Scientist: The target is a bacterial DNA-binding protein: MSQESFKPSLRMPSAARRGLRLRERFDRGGTQVGVERAHQLADRRELSVADVKSMHSFFARHAVDKDTKTHKWNSDSDPSAGFIAWLLWGGDAGKAWADRKVKALES

The starting antibody Fv is: VH: EVQLVESGAEVKKPGSSVKVSCKASGGTFSDDDYSWVRQAPGQGLEWMGRIILAYESERYAQKFQGRVTITADESTSTAYMELSSLRSEDTAVYYCARSDEGLPGAAMDYWGQGTTVTVSS VL: QSALTQPASVSGSLGQSVTISCTGTSSDVVSYFAVSWYQQHPGKAPNLMIYDTNRASGVSNRFSGSKSGNTASLTISGLQAEDEADYYCSSLGSDASDVFGGGTKLTVL

Backbone model:
């Protein structure tokens, strides 16, 4: 019998901190929920099952925002609001982590 | 507590457009996702699209792509849905709904009262 | 055609339990994404009852949500007259849209 850990993976904190810095610099991207998530991830605090599932739905709902015409995806000099939010939630590392945790919860 | 109040009923002719408003109160407007869901008489719920202000993002159901435009005005905390080239099949009740991305599935936890749009010649 | 399939109607007697199913037409939608359940009384807006397997605020503990494979289920125990309504499931679709099931009319006998 194994306990599933909901501690953020090692690559997620740097993505979250990058999102926070870009949000402060450009004054766009993410919600207060996203900011609180970013702090939780940056500190590698344990997430709840509901948090993991909300991350999973966040990444699935927002993958289409990569096709924005305003500003750019994966740019520190002109980041889109969607990219900044993506980083707040842990970025690609956060997506991979949330996908694995949701699958583990289903088994 | 979040409340969503929609504009009044409308009667429209085929080929025209309608713009329904949804004024939000009791929350942080720019932090929320707003969806539009319609229901034809005796039929089920049908998602039309959403706007997410914090991400400058809009998404539309394929069926309505090219005919629907969803916008928002932060200064009045109001979301809008405009449906063009109206046909009799567009006769329905149009709901706005708020989602909280902090919930699993970003569930629609608050709904407007609905706006009846009747399209007839 | 909806990507989420619900029975058109179900019925049960006062005090009994009923289960309403919601099955994805794609094998990975319901099994992978959270499913929400909405109750709608005639002439009223839908009301969120269940998000994933959690009860929304103020919802009676007679309502429960569960999921197995590609089917989500809403179970209402101790049926009461006010439970007579239409019930819709909802999930994220593969193209990042939201999808509703066709709805189920619950009749309380």
């Amino acid at each position: 019998m194994s306990q599933e850990s909901f501690k953020p993976s090692l690559r997620m904190p740097s993505a979250a901190r990058r999102g926070l810095r870009l949000r402060e610099r450009f004054d766009r991207g993410g919600t207060q929920v996203g900011v609180e998530r970013a702090h939780q991830l940056a500190d590698r605090r344990e997430l709840s099952v509901a948090d993991v599932k909300s991350m999973h739905s966040f990444f699935a709902r927002h993958a289409v925002d990569k096709d924005t015409k305003t500003h750019k995806w994966n740019s520190d000099s002109d980041p889109s609001a969607g990219f900044i939010a993506w980083l707040l939630w842990g970025g690609d590392a956060g997506k991979a982590w949330a996908d694995r945790k949701v699958k583990a919860l289903e088994s | 507590e979040v409340q969503l109040v929609e504009s009044g009923a409308e009667v429209k002719k085929p080929g025209s457009s309608v713009k329904v408003s949804c004024k939000a109160s009791g929350g942080t407007f720019s932090d929320d996702d707003y969806s539009w869901v319609r229901q034809a008489p005796g039929q089920g719920l049908e998602w039309m699209g959403r706007i997410i202000l914090a991400y400058e993002s809009e998404r539309y159901a394929q069926k309505f792509q090219g005919r629907v435009t969803i916008t928002a005005d932060e200064s009045t905390s109001t979301a809008y849905m405009e449906l063009s080239s109206l046909r009799s099949e567009d006769t329905a009740v149009y709901y706005c709904a708020r989602s909280d991305e902090g919930l699993p599935g970003a569930a629609m936890d608050y709904w407007g009262q609905g706006t009846t749009v009747t399209v007839s010649s | 055609q909806s990507a989420l399939t619900q029975p058109a109607s179900v019925s049960g007697s006062l005090g009994q339990s009923v289960t309403i199913s919601c099955t994805g037409t794609s094998s990975d939608v319901v099994s992978y994404f959270a499913v929400s359940w909405y109750q709608q009384h005639p002439g009223k807006a839908p009301n969120l009852m269940i998000y994933d397997t959690n009860r929304a605020s103020g919802v009676s503990n007679r309502f429960s949500g569960s999921k197995s494979g590609n089917t989500a289920s809403l179970t209402i125990s101790g049926l009461q007259a006010e439970d007579e309504a239409d019930y819709y499931c909802s999930s994220l679709g593969s193209d990042a849209s939201d999808v509703f099931g066709g709805g189920t009319k619950l009749t309380v006998l």

Colleague: All structures and outcomes here are computed predictions about the binding interface, not measurements.

Scientist: I number each chain sequentially, with H: for heavy, L: for light and no prefix for the target. In CDR-L1, L:Tyr32 rests against His56. Is the L:Tyr32 to Asn mutant predicted to bind worse than the start?

Colleague: No, it is equivalent. Asn makes a backbone hydrogen bond to His56, so the ring seems dispensable. The start remains our working design.

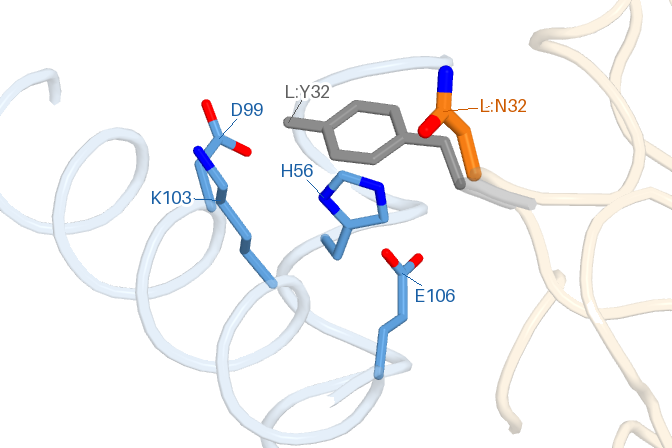
L:Tyr32 (old, gray) to Asn (new, orange), with the target's His56, Asp99, Lys103 and Glu106 in blue. Dashes in these pictures mark polar contacts in a single prediction; the text counts only contacts that most of the models share.

Scientist: Neighbouring L:Ser31 only grazes Glu106. Is L:Ser31 to Ala a predicted help, a hindrance, or neither?

Colleague: Neither, really. Ala is just as peripheral, so the hydroxyl probably contributes little.

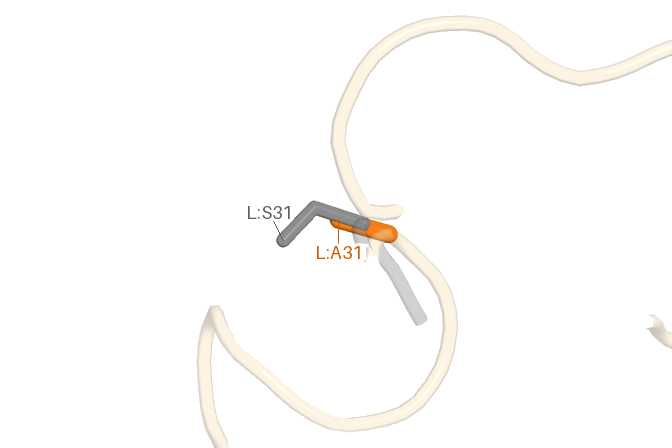
L:Ser31 to Ala, with no target residue close enough to draw.

Scientist: In CDR-H2, H:Tyr55 lies against Phe58, His62 and Ala85. Tag the prediction for H:Tyr55 to Ile: better, worse or tie.

Colleague: Better, and it becomes the working design. Ile touches His62, Asp65, Ala81 and Gly82. A compact, branched hydrophobe may fit these helical surfaces more comfortably than a long ring.

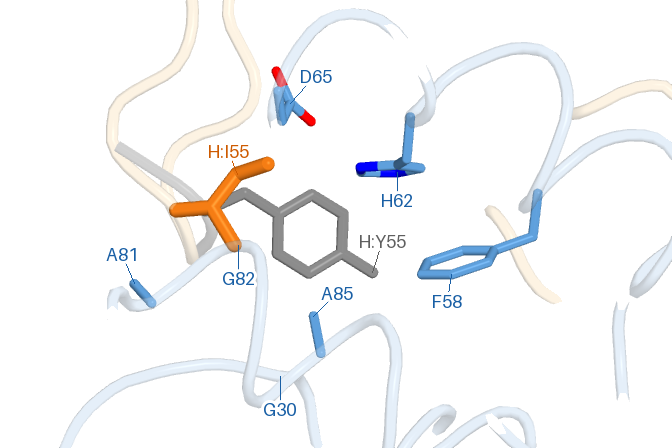
H:Tyr55 to Ile, among the target's Phe58, His62, Asp65, Ala81, Gly82 and Ala85.

Scientist: H:Pro104, in CDR-H3, contacts Ala50 and Lys53. True or false: H:Pro104 to Phe is expected to outperform the working design.

Colleague: False, it is expected to underperform. Phe meets Ser54 and makes a backbone hydrogen bond to the target's Ser57, while H:Gly105 switches its bond from that serine to Arg61. Packing on Arg61 and Lys53 diminishes, suggesting that rigid proline holds the loop in place.

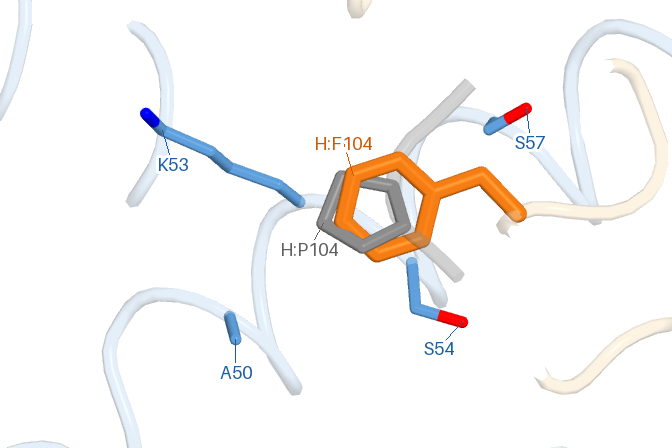
H:Pro104 to Phe, beside the target's Ala50, Lys53, Ser54 and Ser57.

Scientist: L:Tyr32 now has a backbone hydrogen bond to His56. Is L:Tyr32 to Leu worse for predicted binding?

Colleague: No, it is equivalent, so Tyr stays. Leu finds no stable contact, but L:Phe33 trades Ala60 for Lys53 and Val102, which may compensate.

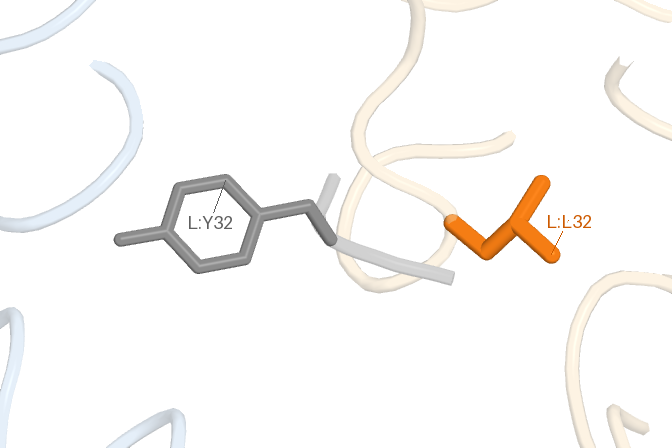
L:Tyr32 to Leu, with the old binder overlaid on the new pose and no target residue close enough to draw.

Scientist: H:Ile52, in CDR-H2, touches His62. What is your verdict on H:Ile52 to Leu: help, hindrance or neither?

Colleague: A predicted help, and we carry it forward. Leu contacts Thr31 instead, and backbone-to-backbone hydrogen bonds join H:Ala54 to Gly29 and H:Ile55 to Gly82. Moving the side chain's branch point apparently lets the loop settle against these glycines.

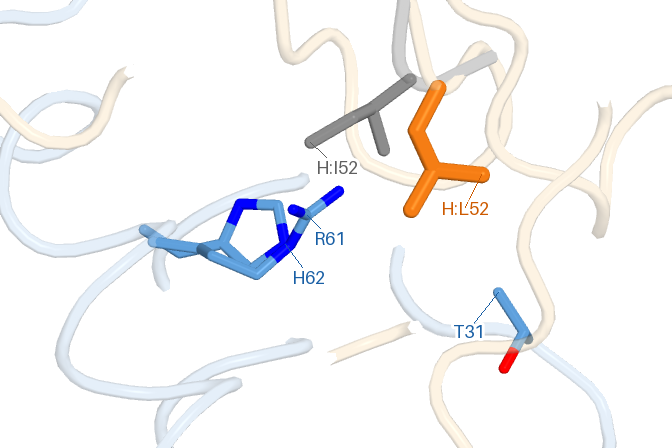
H:Ile52 to Leu, near the target's Thr31, Arg61 and His62.

Scientist: In this design, L:Tyr32 touches His56 and Lys103 and hydrogen-bonds to Asp99. How would you tag L:Tyr32 to Leu here: better, worse or tie?

Colleague: A predicted tie, so Tyr remains. Leu makes only a backbone hydrogen bond to His56, suggesting that tyrosine's extra contacts add little.

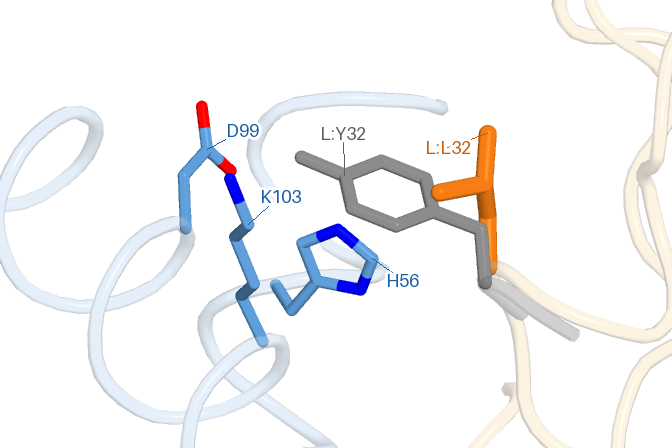
L:Tyr32 to Leu, with the target's His56, Asp99 and Lys103.

Scientist: H:Asp33, in CDR-H1, forms a salt bridge with Arg61. True or false: H:Asp33 to Glu would improve predicted binding.

Colleague: False, the two tie, and Asp stays. The longer acid keeps the bridge, which probably explains it. Elsewhere, H:Ala54 gains a backbone bond with Gly30, and L:Lys67 loses its salt bridge to Glu106.

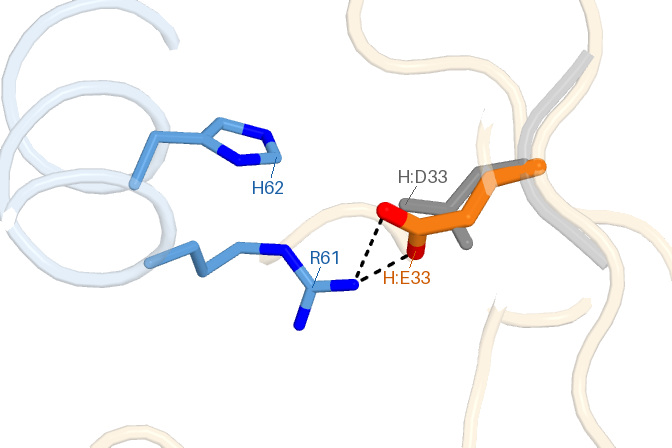
H:Asp33 to Glu, beside the target's Arg61 and His62.

Scientist: H:Glu101, in CDR-H3, hydrogen-bonds to Thr31 and nestles against it, Val33 and Trp89. Is H:Glu101 to Trp predicted to bind worse?

Colleague: Yes, far worse. Trp reaches Val33, Phe58, Arg61 and His62, but the Thr31 bond disappears, and H:Ile55 loses its Gly30 contact and Gly82 bond. The bulky indole probably disrupts a site suited to a slender polar group.

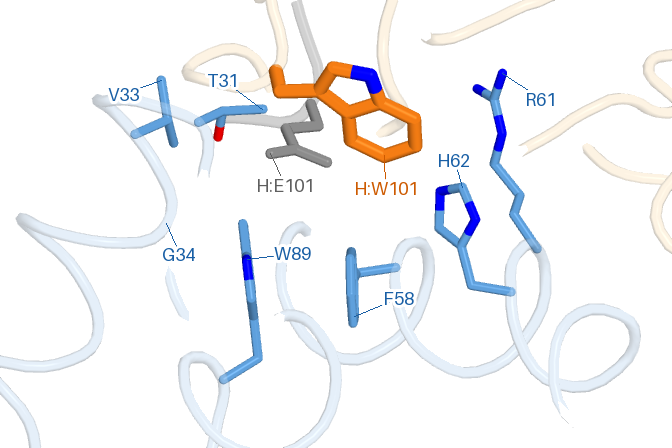
H:Glu101 to Trp, among the target's Thr31, Val33, Phe58, Arg61, His62 and Trp89.

Scientist: In CDR-H1, H:Asp31 touches Thr31 and hydrogen-bonds to the Gln32 backbone; in CDR-H2, H:Arg59 contacts Val64. Do H:Asp31 to Leu and H:Arg59 to Val together help, hinder, or neither?

Colleague: They greatly hinder predicted binding. Leu still touches Thr31 but loses the Gln32 bond, and Val hardly reaches Val64. Either loss could matter, and this mutant cannot separate them.

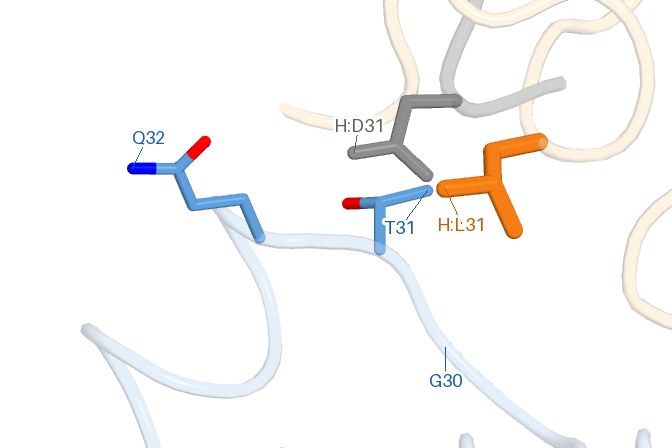
H:Asp31 to Leu, by the target's Gly30, Thr31 and Gln32.

Scientist: H:Ser57, in CDR-H2, hydrogen-bonds to His62 and Asp65. Tag H:Ser57 to Val: better, worse or tie.

Colleague: Worse, by a large predicted margin. Val leans on Asp65 but makes neither bond, and the loop loses contacts with Gly29 and Thr31. A greasy group probably suits these polar partners poorly.

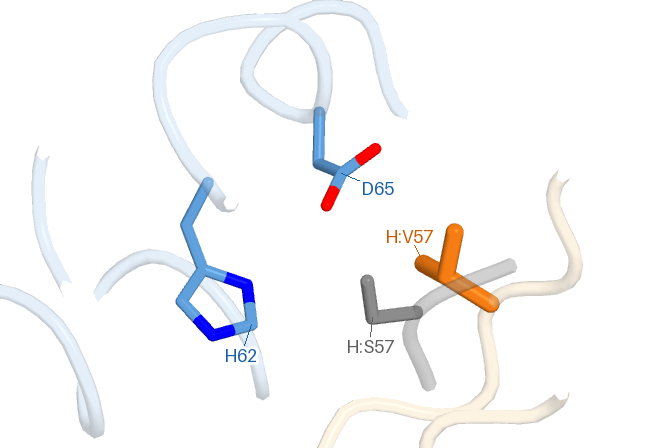
H:Ser57 to Val, facing the target's His62 and Asp65.

Scientist: H:Ala106, in CDR-H3, touches Arg61, while L:Tyr32 contacts His56, Asp99 and Lys103. True or false: H:Ala106 to Asp with L:Tyr32 to Leu would beat the working design.

Colleague: False, it is predicted to underperform. Asp still touches Arg61, and Leu makes a backbone bond to His56, but Arg61 loses its bonds with H:Asp33 and H:Arg50. Since the Leu mutation alone ties, I suspect the added charge disturbs that network.

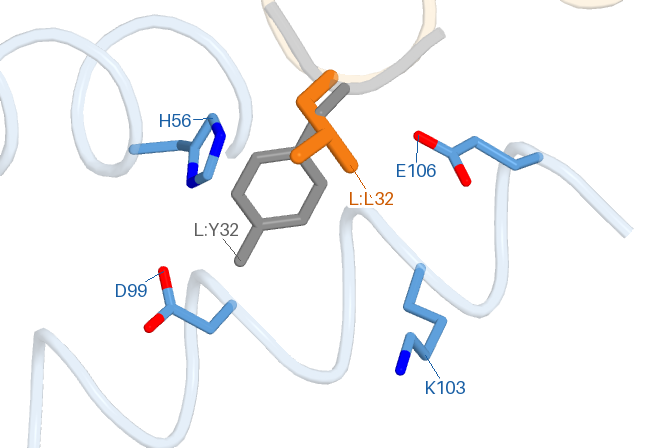
L:Tyr32 to Leu, near the target's His56, Asp99, Lys103 and Glu106.

Scientist: Return to H:Asp31, with its Thr31 contact and Gln32 bond. Is H:Asp31 to Thr worse for predicted binding?

Colleague: Yes, much worse. It still touches the target's Thr31, but the Gln32 bond goes and CDR-H2 contacts rearrange. The carboxylate seems to anchor this stretch in a way a hydroxyl does not.

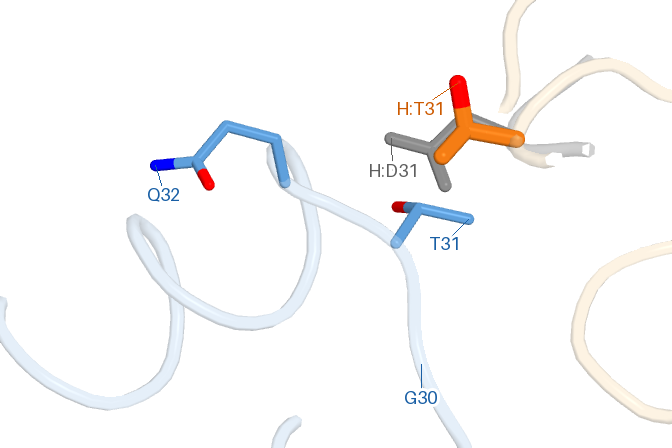
H:Asp31 to Thr, by the target's Gly30, Thr31 and Gln32.

Scientist: H:Ala54, in CDR-H2, shares a backbone hydrogen bond with Gly29. Your verdict on H:Ala54 to Leu?

Colleague: A predicted hindrance. Leu keeps that bond and reaches Thr31, but H:Glu101 stops packing there. The larger side chain may displace a more useful contact.

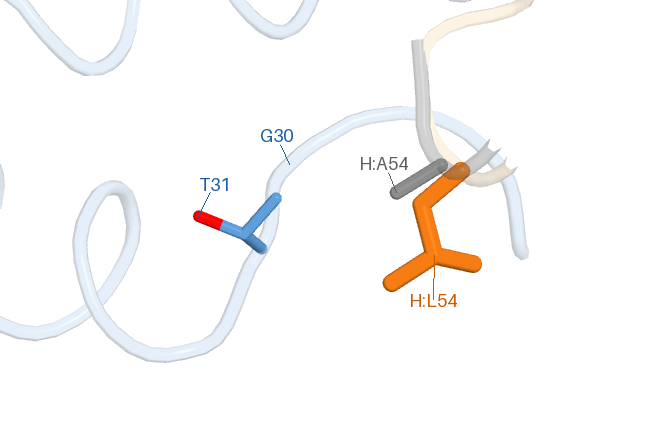
H:Ala54 to Leu, beside the target's Gly30 and Thr31.

Scientist: H:Arg50, also in CDR-H2, lies against Arg61 despite their like charges, and hydrogen-bonds to its backbone. Better, worse or tie for H:Arg50 to Asp?

Colleague: Worse, in the prediction. Asp forms a salt bridge with Arg61, but the backbone bond is lost, as are the loop's contacts with Gly29 and Thr31. Arginine's reach may matter more than charge matching.

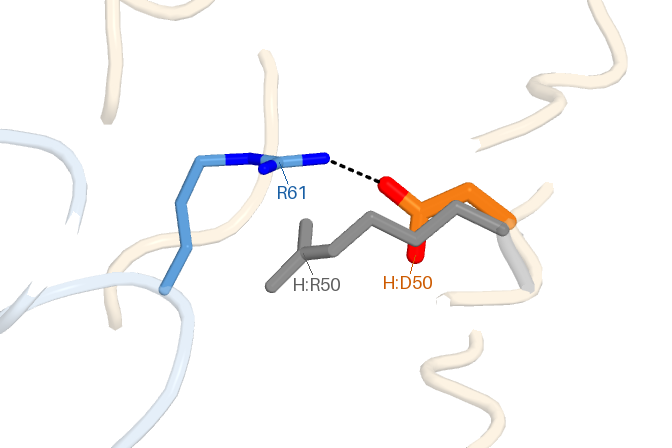
H:Arg50 to Asp, next to the target's Arg61.

Scientist: In CDR-H1, H:Asp32 has no lasting target contact, and H:Asp33 pairs with Arg61. True or false: H:Asp32 to Tyr with H:Asp33 to Glu would outperform the working design.

Colleague: True, as modelled, and both are kept. Glu retains the bridge, H:Ala54 gains a backbone bond with Gly30, and L:Tyr32 hydrogen-bonds to His56. Glu alone ties, so H:Tyr32 appears to matter, by itself or with Glu. It makes no stable target contact, leaving the reason unclear.

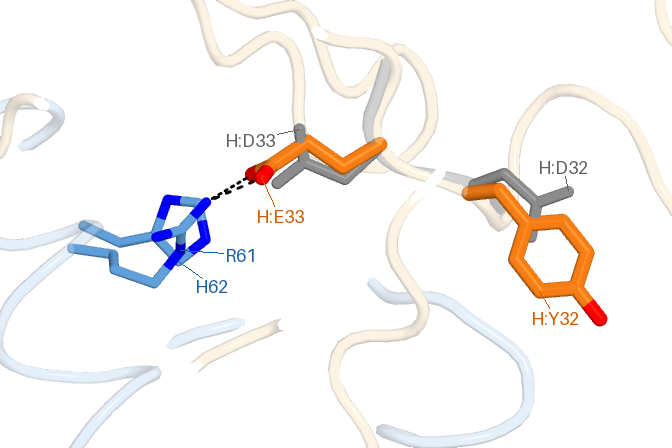
H:Asp32 to Tyr and H:Asp33 to Glu, with the target's Arg61 and His62.

Scientist: H:Leu52 rests on Thr31. Is H:Leu52 to Ile predicted to bind worse than this new working design?

Colleague: Yes, it is worse. Ile returns to His62, and H:Ala54 loses its Gly30 bond and Thr31 contact, again suggesting that leucine's shape positions the loop.

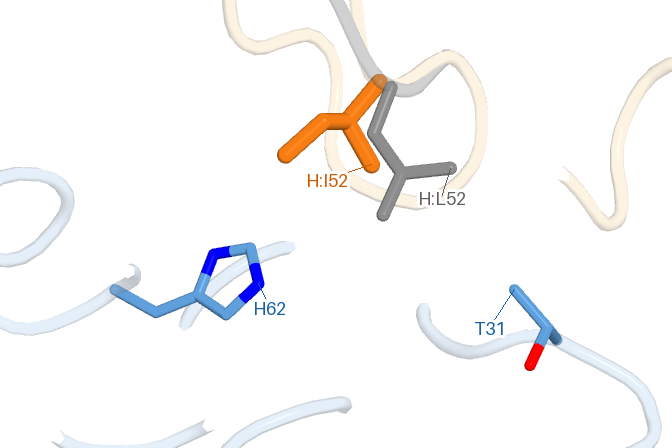
H:Leu52 to Ile, with the target's Thr31 and His62.

Scientist: H:Ser57 still bonds to His62 and Asp65. Is H:Ser57 to Lys a help, a hindrance, or neither?

Colleague: Neither, by prediction, so Ser stays. Lys lies along Asp65 and hydrogen-bonds to the Asp67 backbone. Unlike Val, it offers a replacement polar contact, which may offset the lost bonds.

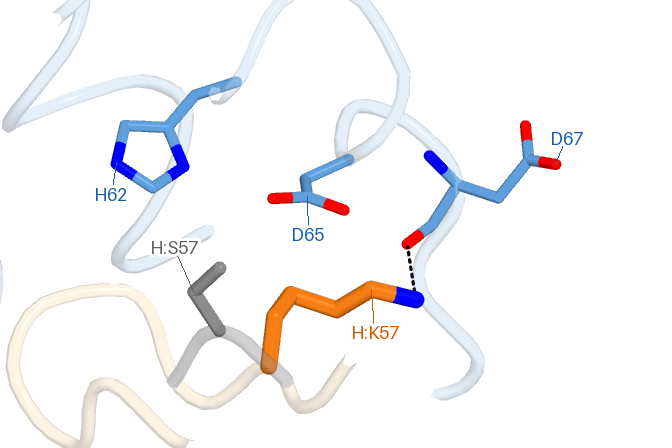
H:Ser57 to Lys, near the target's His62, Asp65 and Asp67.

Scientist: Which design is best overall?

Colleague: The one combining H:Tyr55 to Ile, H:Ile52 to Leu, H:Asp32 to Tyr and H:Asp33 to Glu. Its interface is confidently modelled, and its predicted binding is far better than the start's: VH: EVQLVESGAEVKKPGSSVKVSCKASGGTFSDYEYSWVRQAPGQGLEWMGRILLAIESERYAQKFQGRVTITADESTSTAYMELSSLRSEDTAVYYCARSDEGLPGAAMDYWGQGTTVTVSS VL: QSALTQPASVSGSLGQSVTISCTGTSSDVVSYFAVSWYQQHPGKAPNLMIYDTNRASGVSNRFSGSKSGNTASLTISGLQAEDEADYYCSSLGSDASDVFGGGTKLTVL

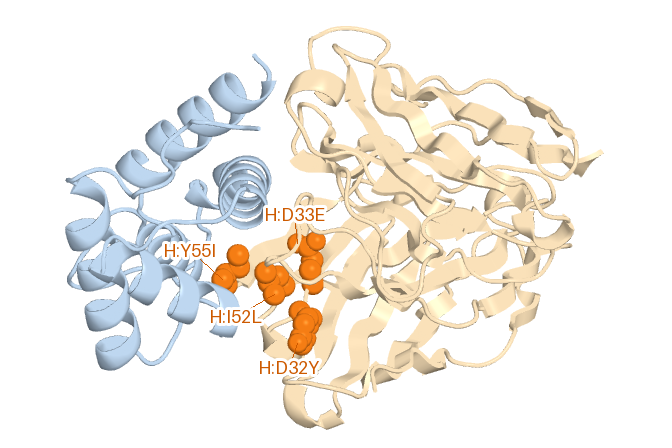
The final complex, with the target pale blue, the binder pale orange and side chains that differ from the start as orange spheres.

Scientist: What does this target want from a binder?

Colleague: The predictions favor hydrogen-bonding acids, H:Asp31 and H:Glu101, against Thr31 and Gln32. They prefer aliphatic H:Leu52 and H:Ile55 with small H:Ala54, apparently bringing the binder's backbone up to the target's glycines. H:57 does best with a polar side chain, Ser or Lys. Around Arg61, they favor an acid at H:33, long H:Arg50 and probably small, neutral H:Ala106. H:Pro104 is worth keeping, as is H:Tyr32 paired with H:Glu33, while L:31 and L:32 tolerate the single mutations tried.

They disfavor bulky replacements at H:54, H:101 and H:104, and Val at H:57. Extra packing or a new salt bridge can be a poor trade when it costs existing hydrogen bonds.